# Substitutions in a minibinder against UPF0179 protein GWN17_04280

The target is the archaeal UPF0179 protein GWN17_04280. Its site combines an exposed strand edge with neighboring hydrophobic and charged side chains, and the 68-residue binder meets it with helices and a short strand. All structures and binding effects here are computed predictions, not experimental measurements.

Target sequence: MTKKVTLVYNVFAKKGRKFIPISKSKACDECSMKNACIDNIKMGRLYKITDIRSKTHKCPITGEKVRVVEVTEPSLKLVTEINNEFVGSVKSFNPPNCDFDECSYKELCTNPPGIRKGNLLEITDISKKIDCKKRKRMFLIQAKRKS

Starting binder: SIVEYFIKFIKENKKKLSLEQLREILRFLLRNLISRKQFRRLSKIVPGNPEFKELAKDYFRQVVVDHQ

The predicted pose of the binder on its target:
């Protein structure tokens, strides 16, 4: 478990909260806080706030208050097809093209947080089989990112 | 909800909104913690205007996943 320090909007700064850094603006490349804000994190990855520090700053791009926090990359949660995989298996994420919008697992299946097509995931837990309308052998799992 | 109202408002008024009006709405949405699903809707509305797209990227460089 690797702890990192970053800056988040103060309105987000709650222990246990998860977030995804989506992008940076061009102005971030010239920001004096770049090393403490964006250089310690990877765009598109899921982070969990583990600790909140007292120090705050003002984001010069938006004017919003930002807070120094400690973060980790948590266990990743998703729904995916499991046929002959087991705990410890490494699998590339390949989301299905599914048009069943009423599926309660559609987000975890087609757009899981912090996971993109082609990411290598090590399966750490296989929880339960879900009722997939497309008759795929789908399970709720936890994983960690290998690459 | 008030978040849904403002997302719809941007969609319906995007050709009439000034950048400063959009900035104030985006600040409000940031402070009220939008979901990933709400963010994706917002991202589809603004891409046709490069200035609006950059402004939205400035405010939503980070998206909350498990907000309450």
């Amino acid at each position: 478990m690797t702890k990192k320090v970053t800056l988040v909007y103060n309105v987000f700064a709650k222990k246990g909260r998860k977030f995804i850094p989506i992008s940076k603006s061009k102005a971030c490349d010239e920001c004096s806080m770049k090393n403490a804000c964006i250089d310690n994190i990877k765009m598109g990855r899921l982070y969990k706030i583990t600790d909140i520090r007292s120090k705050t700053h003002k984001c010069p791009i938006t004017g919003e208050k930002v807070r120094v926090v400690e973060v980790t990359e948590p266990s990743l949660k998703l729904v995916t097809e499991i046929n002959n995989e087991f705990v410890g298996s490494v699998k590339s994420f390949n989301p299905p093209n599914c048009d069943f919008d009423e599926c309660s697992y559609k987000e975890l299946c087609t757009n899981p947080p912090g996971i993109r097509k082609g990411n290598l995931l090590e399966i750490t837990d296989i929880s339960k089989k879900i009722d997939c309308k497309k008759r795929k052998r789908m399970f709720l799992i936890q994983a960690k990112r290998k690459s | 909800s008030i978040v849904e109202y403002f997302i719809k408002f941007i969609k319906e008024n995007k050709k009439k909104l000034s950048l400063e009006q959009l900035r104030e709405i985006l600040r409000f949405l940031l402070r009220n913690l939008i979901s990933r699903k709400q963010f994706r809707r917002l991202s589809k509305i603004v891409p046709g205007n490069p200035e609006f797209k950059e402004l939205a990227k400035d405010y939503f460089r980070q998206v909350v996943v498990d907000h309450q």

Each candidate is compared with the parent, the best design up to that point.

## Arg61Tyr + Gln68Met

Binder loop residue Arg61 pairs its backbone with target Ile22 and rests against Ser23, Lys24 and Cys28; terminal Gln68 has no stable contact. With both substitutions introduced, predicted affinity falls sharply. Tyr61 keeps the pairing and reaches target Ile38 and Met43, while Met68 meets target Leu108 and Pro113. A rigid ring may fit poorly at 61, but the contacts do not explain so large a loss.

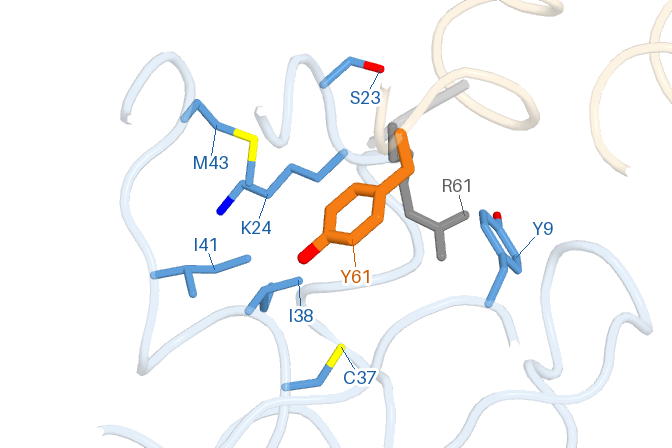
Arg61Tyr, old side chain gray and new orange, with target residues including Ser23, Lys24 and Ile38 in blue. In every panel, a dashed line is a polar contact in that particular model; a bond that most other predictions lack is treated as absent in the text.

## Arg31Trp + Arg61His

Arg31, in the binder's second helix, forms a salt bridge with target Glu64, and Arg61 lies against target Ser23 and Lys24. The takeaway is that modelled binding deteriorates. Trp31 touches target Val11 and hydrogen-bonds to Glu64, while His61 shifts to target Tyr9. The lost charge pair or the altered loop packing could be responsible.

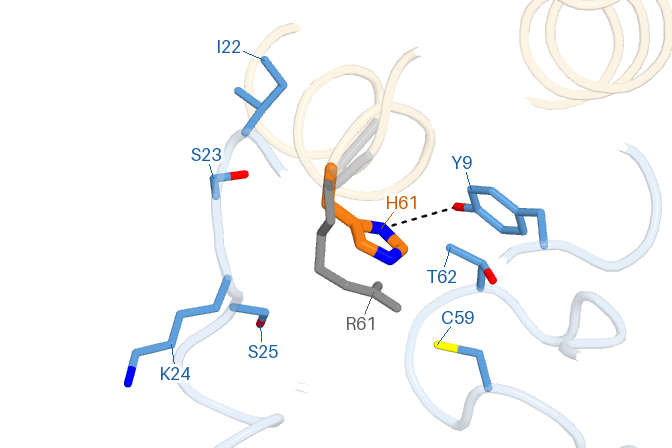
Arg61His with target Tyr9, Ile22 and Ser23.

## Leu30Lys + Asp58Ala

Second-helix Leu30 contacts target Tyr9, Phe12 and Glu64; fourth-helix Asp58 hydrogen-bonds to target Ser25. The pair is predicted to make the binder bind worse. Lys30 leaves Phe12 and takes over the Glu64 salt bridge from binder Arg31, and Ala58 loses the Ser25 bond. Lysine probably sacrifices hydrophobic contact for no net gain in charge pairing.

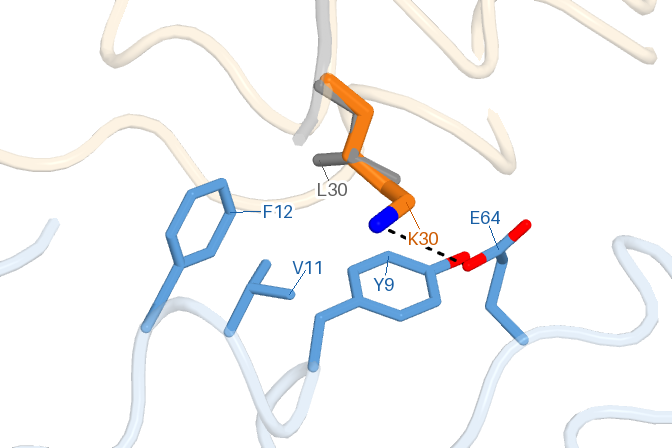
Leu30Lys with target Tyr9, Phe12 and Glu64.

## Arg23Phe + Gln68Asn

Second-helix Arg23 only grazes target Ile61, and binder Gln68 has no regular partner. With these substitutions, the binder is expected to grip far worse. Neither new residue engages the target, yet binder Leu30 loses target Phe12 and binder Asp58 loses its backbone bond to target Tyr9. The damage appears indirect.

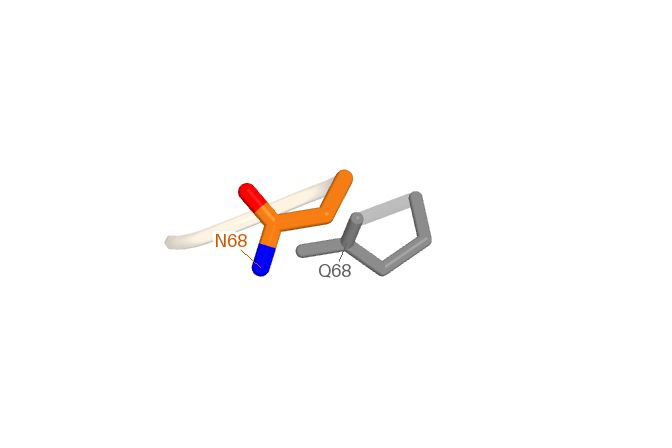
Gln68Asn, with no target residue near enough to draw.

## Arg40Thr + Asp66Glu

Third-helix Arg40 forms a salt bridge with target Glu107, while Asp66 in the binder's tail makes no lasting contact. Computed affinity falls with this pair. Neither replacement holds on to the target, so the missing salt bridge is the likely cause.

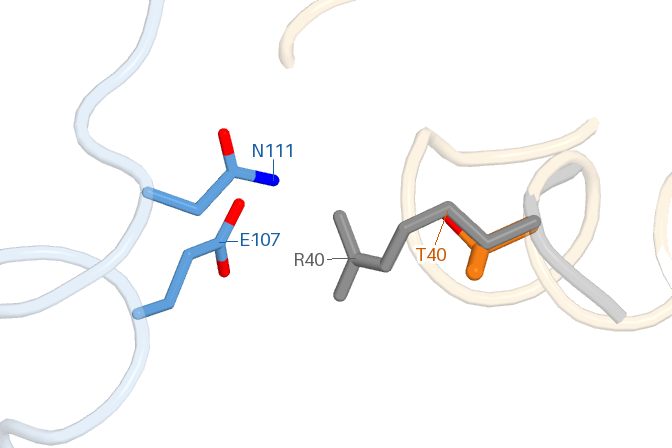
Arg40Thr with target Glu107 and Asn111.

## Phe39Tyr + Val63Ile

Third-helix Phe39 and strand residue Val63 both lean on target Ile22, and Val63 pairs its backbone with target Ile20. Here predicted binding improves, and the candidate becomes the parent. The partners are unchanged. Isoleucine's extra carbon may fill the hydrophobic space better, though its effect cannot be separated from tyrosine's.

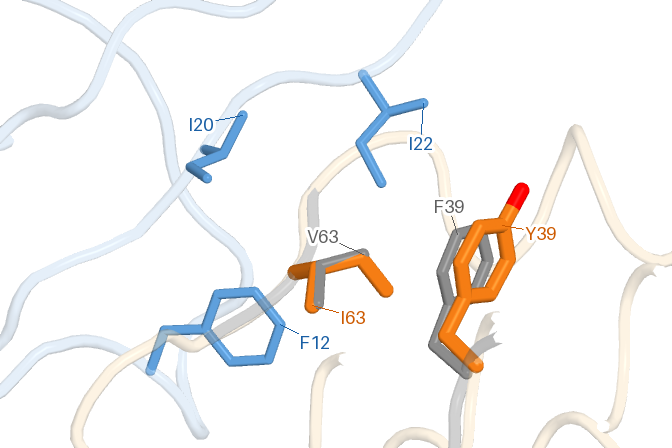
Phe39Tyr + Val63Ile with target Phe12, Ile20 and Ile22.

## Arg31Tyr + Asp58Ala

Binder Arg31 now touches target Val11 as well as Glu64; binder Asp58 contacts target Tyr9, Ser25 and Ile61. These substitutions make the modelled binder bind better, and both are carried forward. Tyr31 stays against Val11 and hydrogen-bonds to Glu64. Ala58 yields Ser25 to binder Glu54, and binder Arg23 gains a bond to the backbone of target Thr62.

Tyrosine plausibly suits a spot that is part hydrophobic and part polar, but neither substitution is tested alone. Alanine's success here also suggests that Leu30Lys drove the earlier loss.

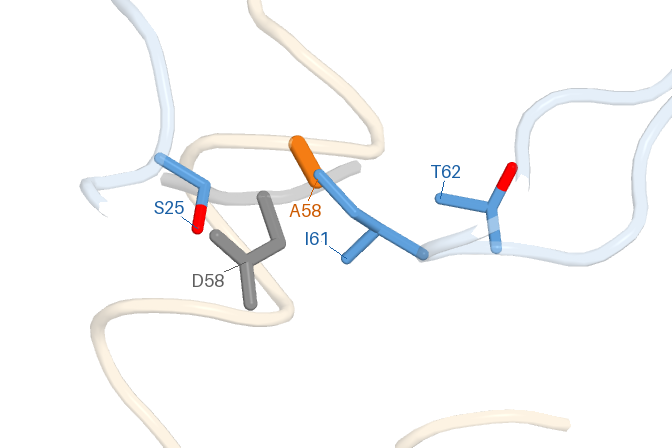
Asp58Ala with target Ser25, Ile61 and Thr62.

## Tyr59Phe + His67Asn

Fourth-helix Tyr59 lies against target Thr62 and Glu64 and hydrogen-bonds to both; tail residue His67 brushes target Lys77. The predicted grip is about the same, so the parent stays. Phe59 keeps the packing without those bonds, and Asn67 skims target Lys18. The hydroxyl seems dispensable.

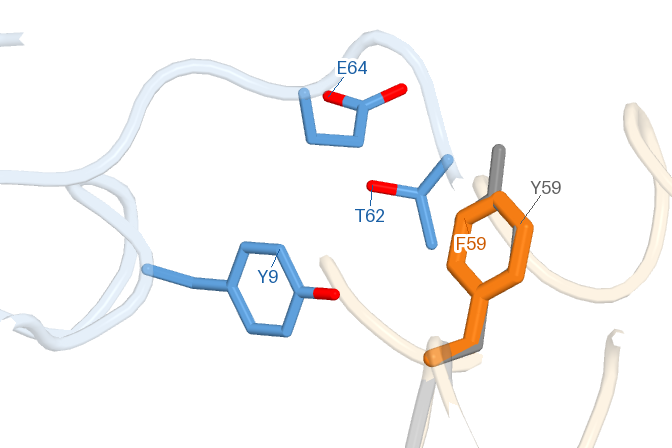
Tyr59Phe with target Tyr9, Thr62 and Glu64.

## Arg61Ser + His67Asn

In this parent, Arg61 bonds to the backbone of target Leu7 and pairs its own backbone with target Ile22 and Ser23. Binder His67 is peripheral. With both replaced, computed affinity holds steady, and neither substitution is kept. Ser61 loses the Leu7 bond but retains both pairings, and binder Gln62 gains a bond to target Tyr9. The backbone at 61 may matter more than the charge.

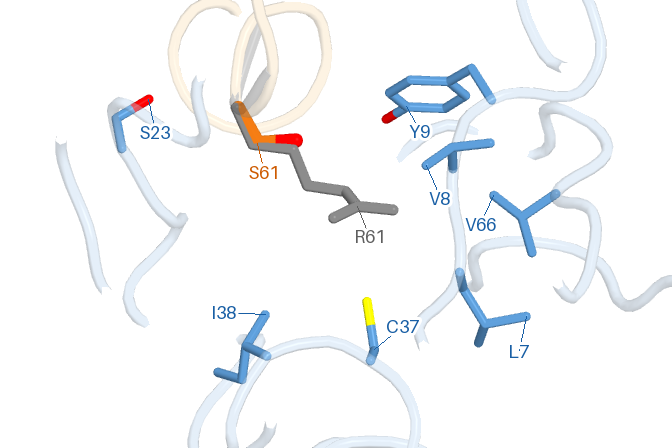
Arg61Ser with target Leu7, Tyr9 and Ser23.

## Arg27Ile + Leu30Asn

On the second helix, Arg27 forms a salt bridge with target Glu64, and Leu30 covers target Tyr9 and Val11. The predicted result is a steep deterioration in binding. Both replacements make only glancing contact, and binder Tyr31 and Arg36 each lose a hydrogen bond. Removing a charge pair and hydrophobic cover together probably loosens this helix from the target.

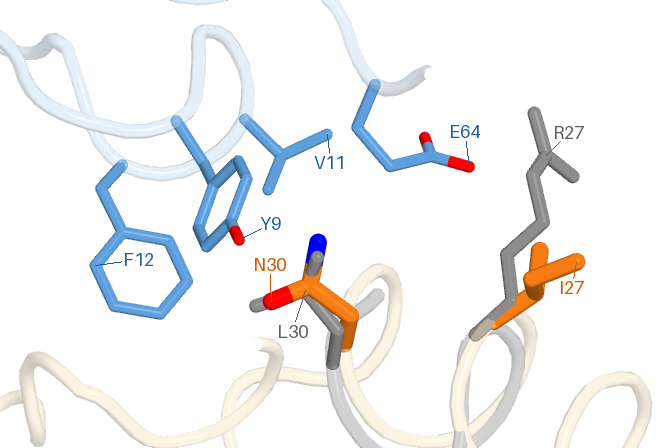
Arg27Ile + Leu30Asn with target Tyr9, Val11, Phe12 and Glu64.

## Leu55Phe + Arg61Gln

Fourth-helix Leu55 scarcely reaches target Ile61, while binder Arg61 bonds to target Leu7, Ile22 and Ser23. The pair is expected to make the binder bind worse. Phe55 settles against target Ile61, but Gln61 keeps only the Ile22 pairing, and binder Tyr59 loses its bond to target Glu64. The added packing apparently fails to offset these losses.

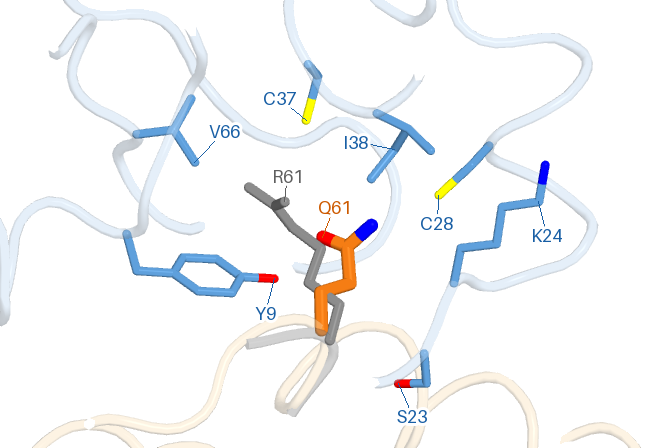
Arg61Gln with target Tyr9, Ser23 and Lys24.

## Pro50Glu + Tyr59Phe

In the fourth helix, Pro50 sits off the interface and Tyr59 bonds to target Thr62 and Glu64. The modelled binder grips about the same, leaving the parent in place. Glu50 finds no partner, Phe59 keeps its ring contacts, and binder Arg36 slips off target Ile20 at little apparent cost.

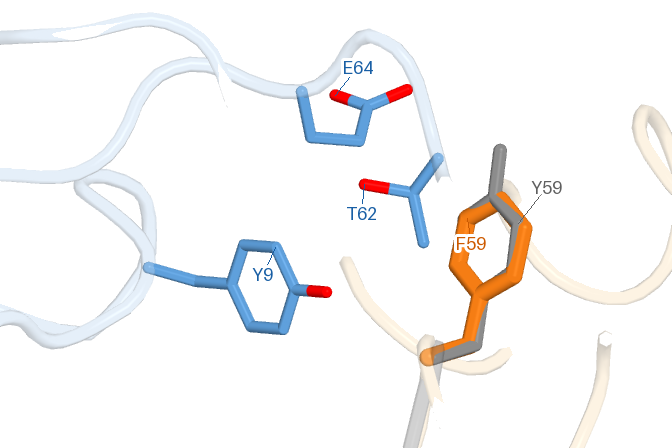
Tyr59Phe beside target Tyr9, Thr62 and Glu64.

## Gln21Glu + Tyr59Phe

Second-helix Gln21 has no stable target contact, whereas binder Tyr59 engages target Thr62 and Glu64. Predicted affinity holds steady and the parent remains. Phe59 packs as before, and Glu21 is probably too far from the interface for its charge to matter.

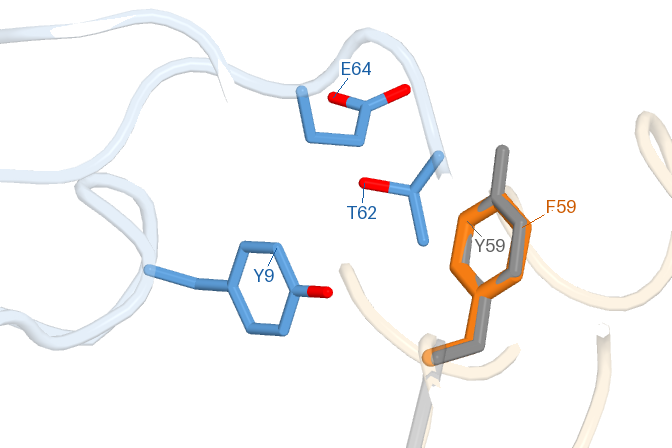
Tyr59Phe near target Tyr9, Thr62 and Glu64.

## Lys57Gln + Val64Tyr

Fourth-helix Lys57 touches target Ser23 and bonds to it through the backbone; strand residue Val64 sits on target Phe12 and Arg17. The takeaway is weaker computed binding. Both replacements keep those partners, but binder Phe60 loses its bond to Ser23, Gln62 leaves Phe12, and Arg36 leaves target Ile20. A bulky tyrosine may disturb the strand's seating.

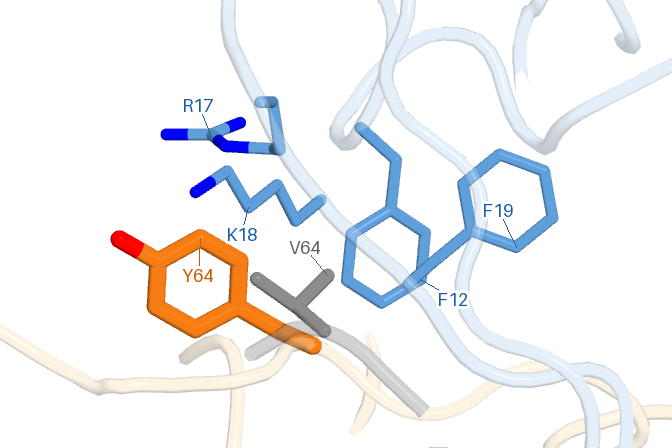
Val64Tyr with target Phe12, Arg17, Lys18 and Phe19.

## His67Asp + Gln68Leu

Both tail residues graze target Lys77, and Gln68 also brushes target Lys18. The substituted binder is predicted to bind no differently and is not kept. Asp67 forms a salt bridge with Lys18, while Leu68 meets target Leu108 and bonds through its backbone to Lys77. Contacts on a presumably mobile tail may barely repay the cost of ordering it.

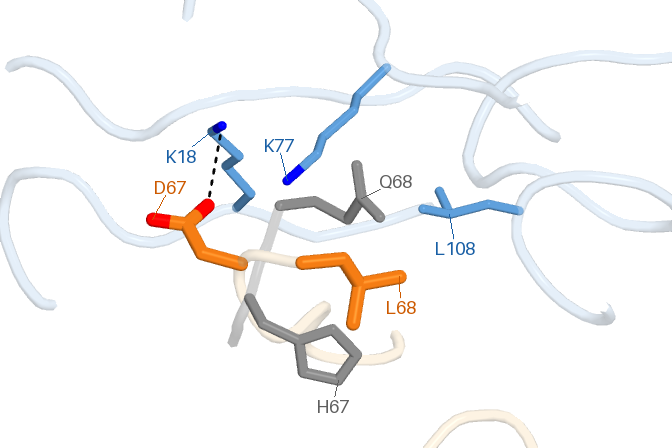
His67Asp + Gln68Leu, with the old binder overlaid on the new pose, beside target Lys18, Lys77 and Leu108.

## Tyr59Phe + Asp66Asn

Binder Tyr59 bonds to target Thr62 and Glu64, and tail residue Asp66 is unengaged. The expected grip is about the same, so the parent stands. Phe59 keeps its packing and Asn66 stays free. Binder Phe60 loses its bond to target Ser23, which suggests that this bond alone is not decisive.

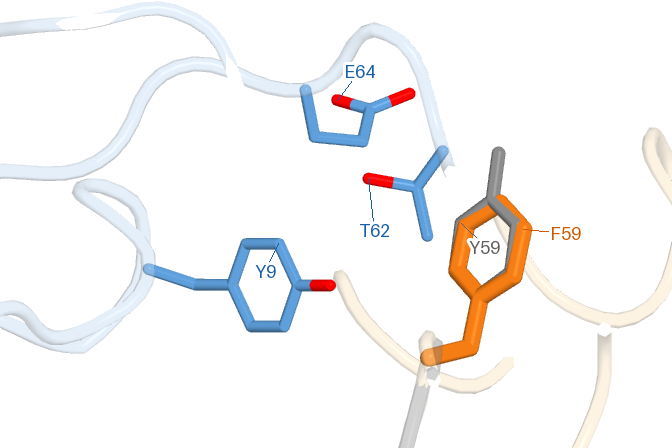
Tyr59Phe alongside target Tyr9, Thr62 and Glu64.

## Leu55Phe + Arg61His

Binder Leu55 lightly touches target Ile61, and binder Arg61 holds target Leu7, Ile22 and Ser23. With these substitutions, modelled affinity falls. Phe55 gains packing and His61 meets target Tyr9, but the Leu7 and Ser23 bonds disappear, as does one bond each from binder Tyr59 and Phe60. Either new ring could be displacing this segment.

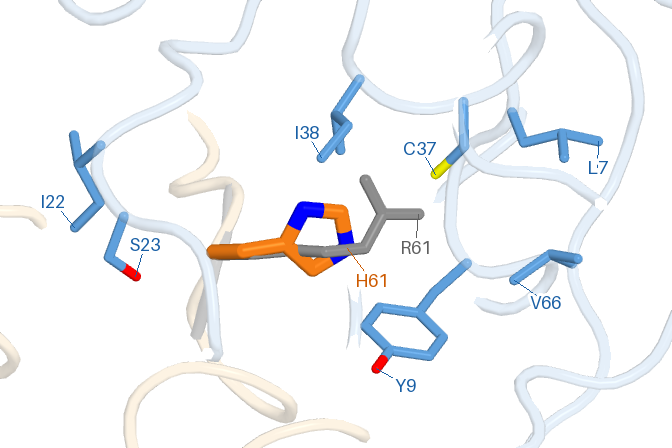
Arg61His with target Leu7, Tyr9, Ile22 and Ser23.

## Arg36Thr + Arg61Thr

Third-helix Arg36 lies across target Ile20 and Pro113, forms a salt bridge with Glu107 and hydrogen-bonds to Asn111. Binder Arg61 bonds to target Leu7, Ile22 and Ser23. Here predicted binding deteriorates. Thr36 has no lasting contact, and Thr61 keeps the Ile22 pairing but merely rests against Ser23. Losing Arg36's network is a likely cause, though Thr61 may contribute.

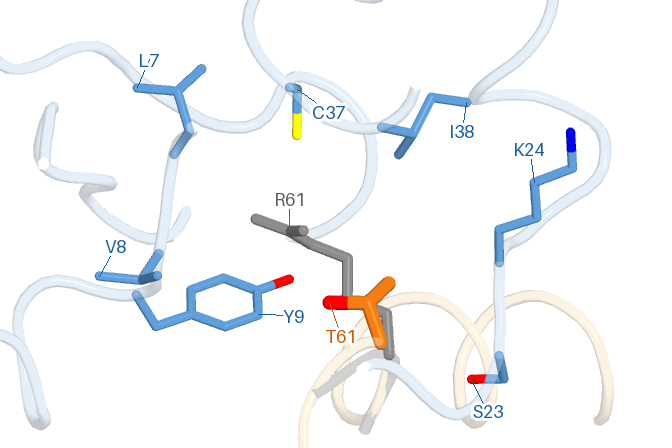
Arg61Thr with target Leu7, Tyr9 and Ser23.

## Final design and what the target wants

The best design by predicted binding carries Arg31Tyr + Phe39Tyr + Asp58Ala + Val63Ile.

Final sequence: SIVEYFIKFIKENKKKLSLEQLREILRFLLYNLISRKQYRRLSKIVPGNPEFKELAKAYFRQIVVDHQ

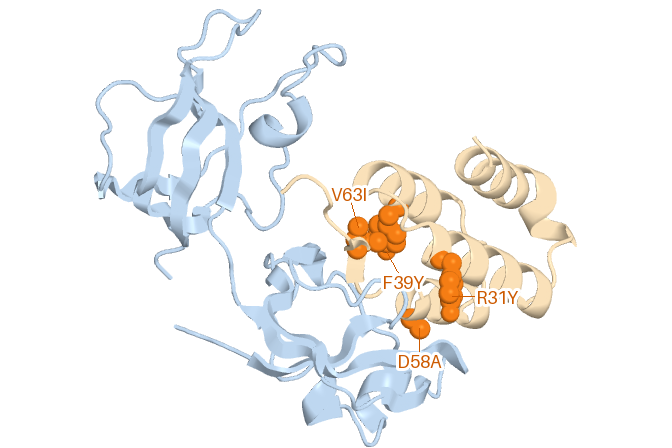
The final complex, target pale blue and binder pale orange, with side chains that differ from the start as orange spheres.

The predictions favor a binder whose residues 61 to 65 pair backbones with target Lys18, Ile20, Ile22 and Ser23. Branched hydrophobic residues suit binder positions 63 to 65, with Tyr39 helping to cover target Ile22. Position 61 accepts arginine or serine; candidates with tyrosine, histidine, glutamine or threonine there fare worse, although each has a second substitution.

Around this strand, the models favor binder Arg27 facing target Glu64, and binder Arg36 and Arg40 facing target Glu107. They also favor leucine at 30 and tyrosine at 31 over the target's Tyr9 and Val11 patch, together with alanine at 58. Either tyrosine or phenylalanine serves at 59.

The predictions argue against removing those arginines or putting polar residues at 30. Added aromatic bulk at 23, 55 or 64 is also suspect, though seen only in paired substitutions. Extra contacts at the binder's tail bring no predicted gain.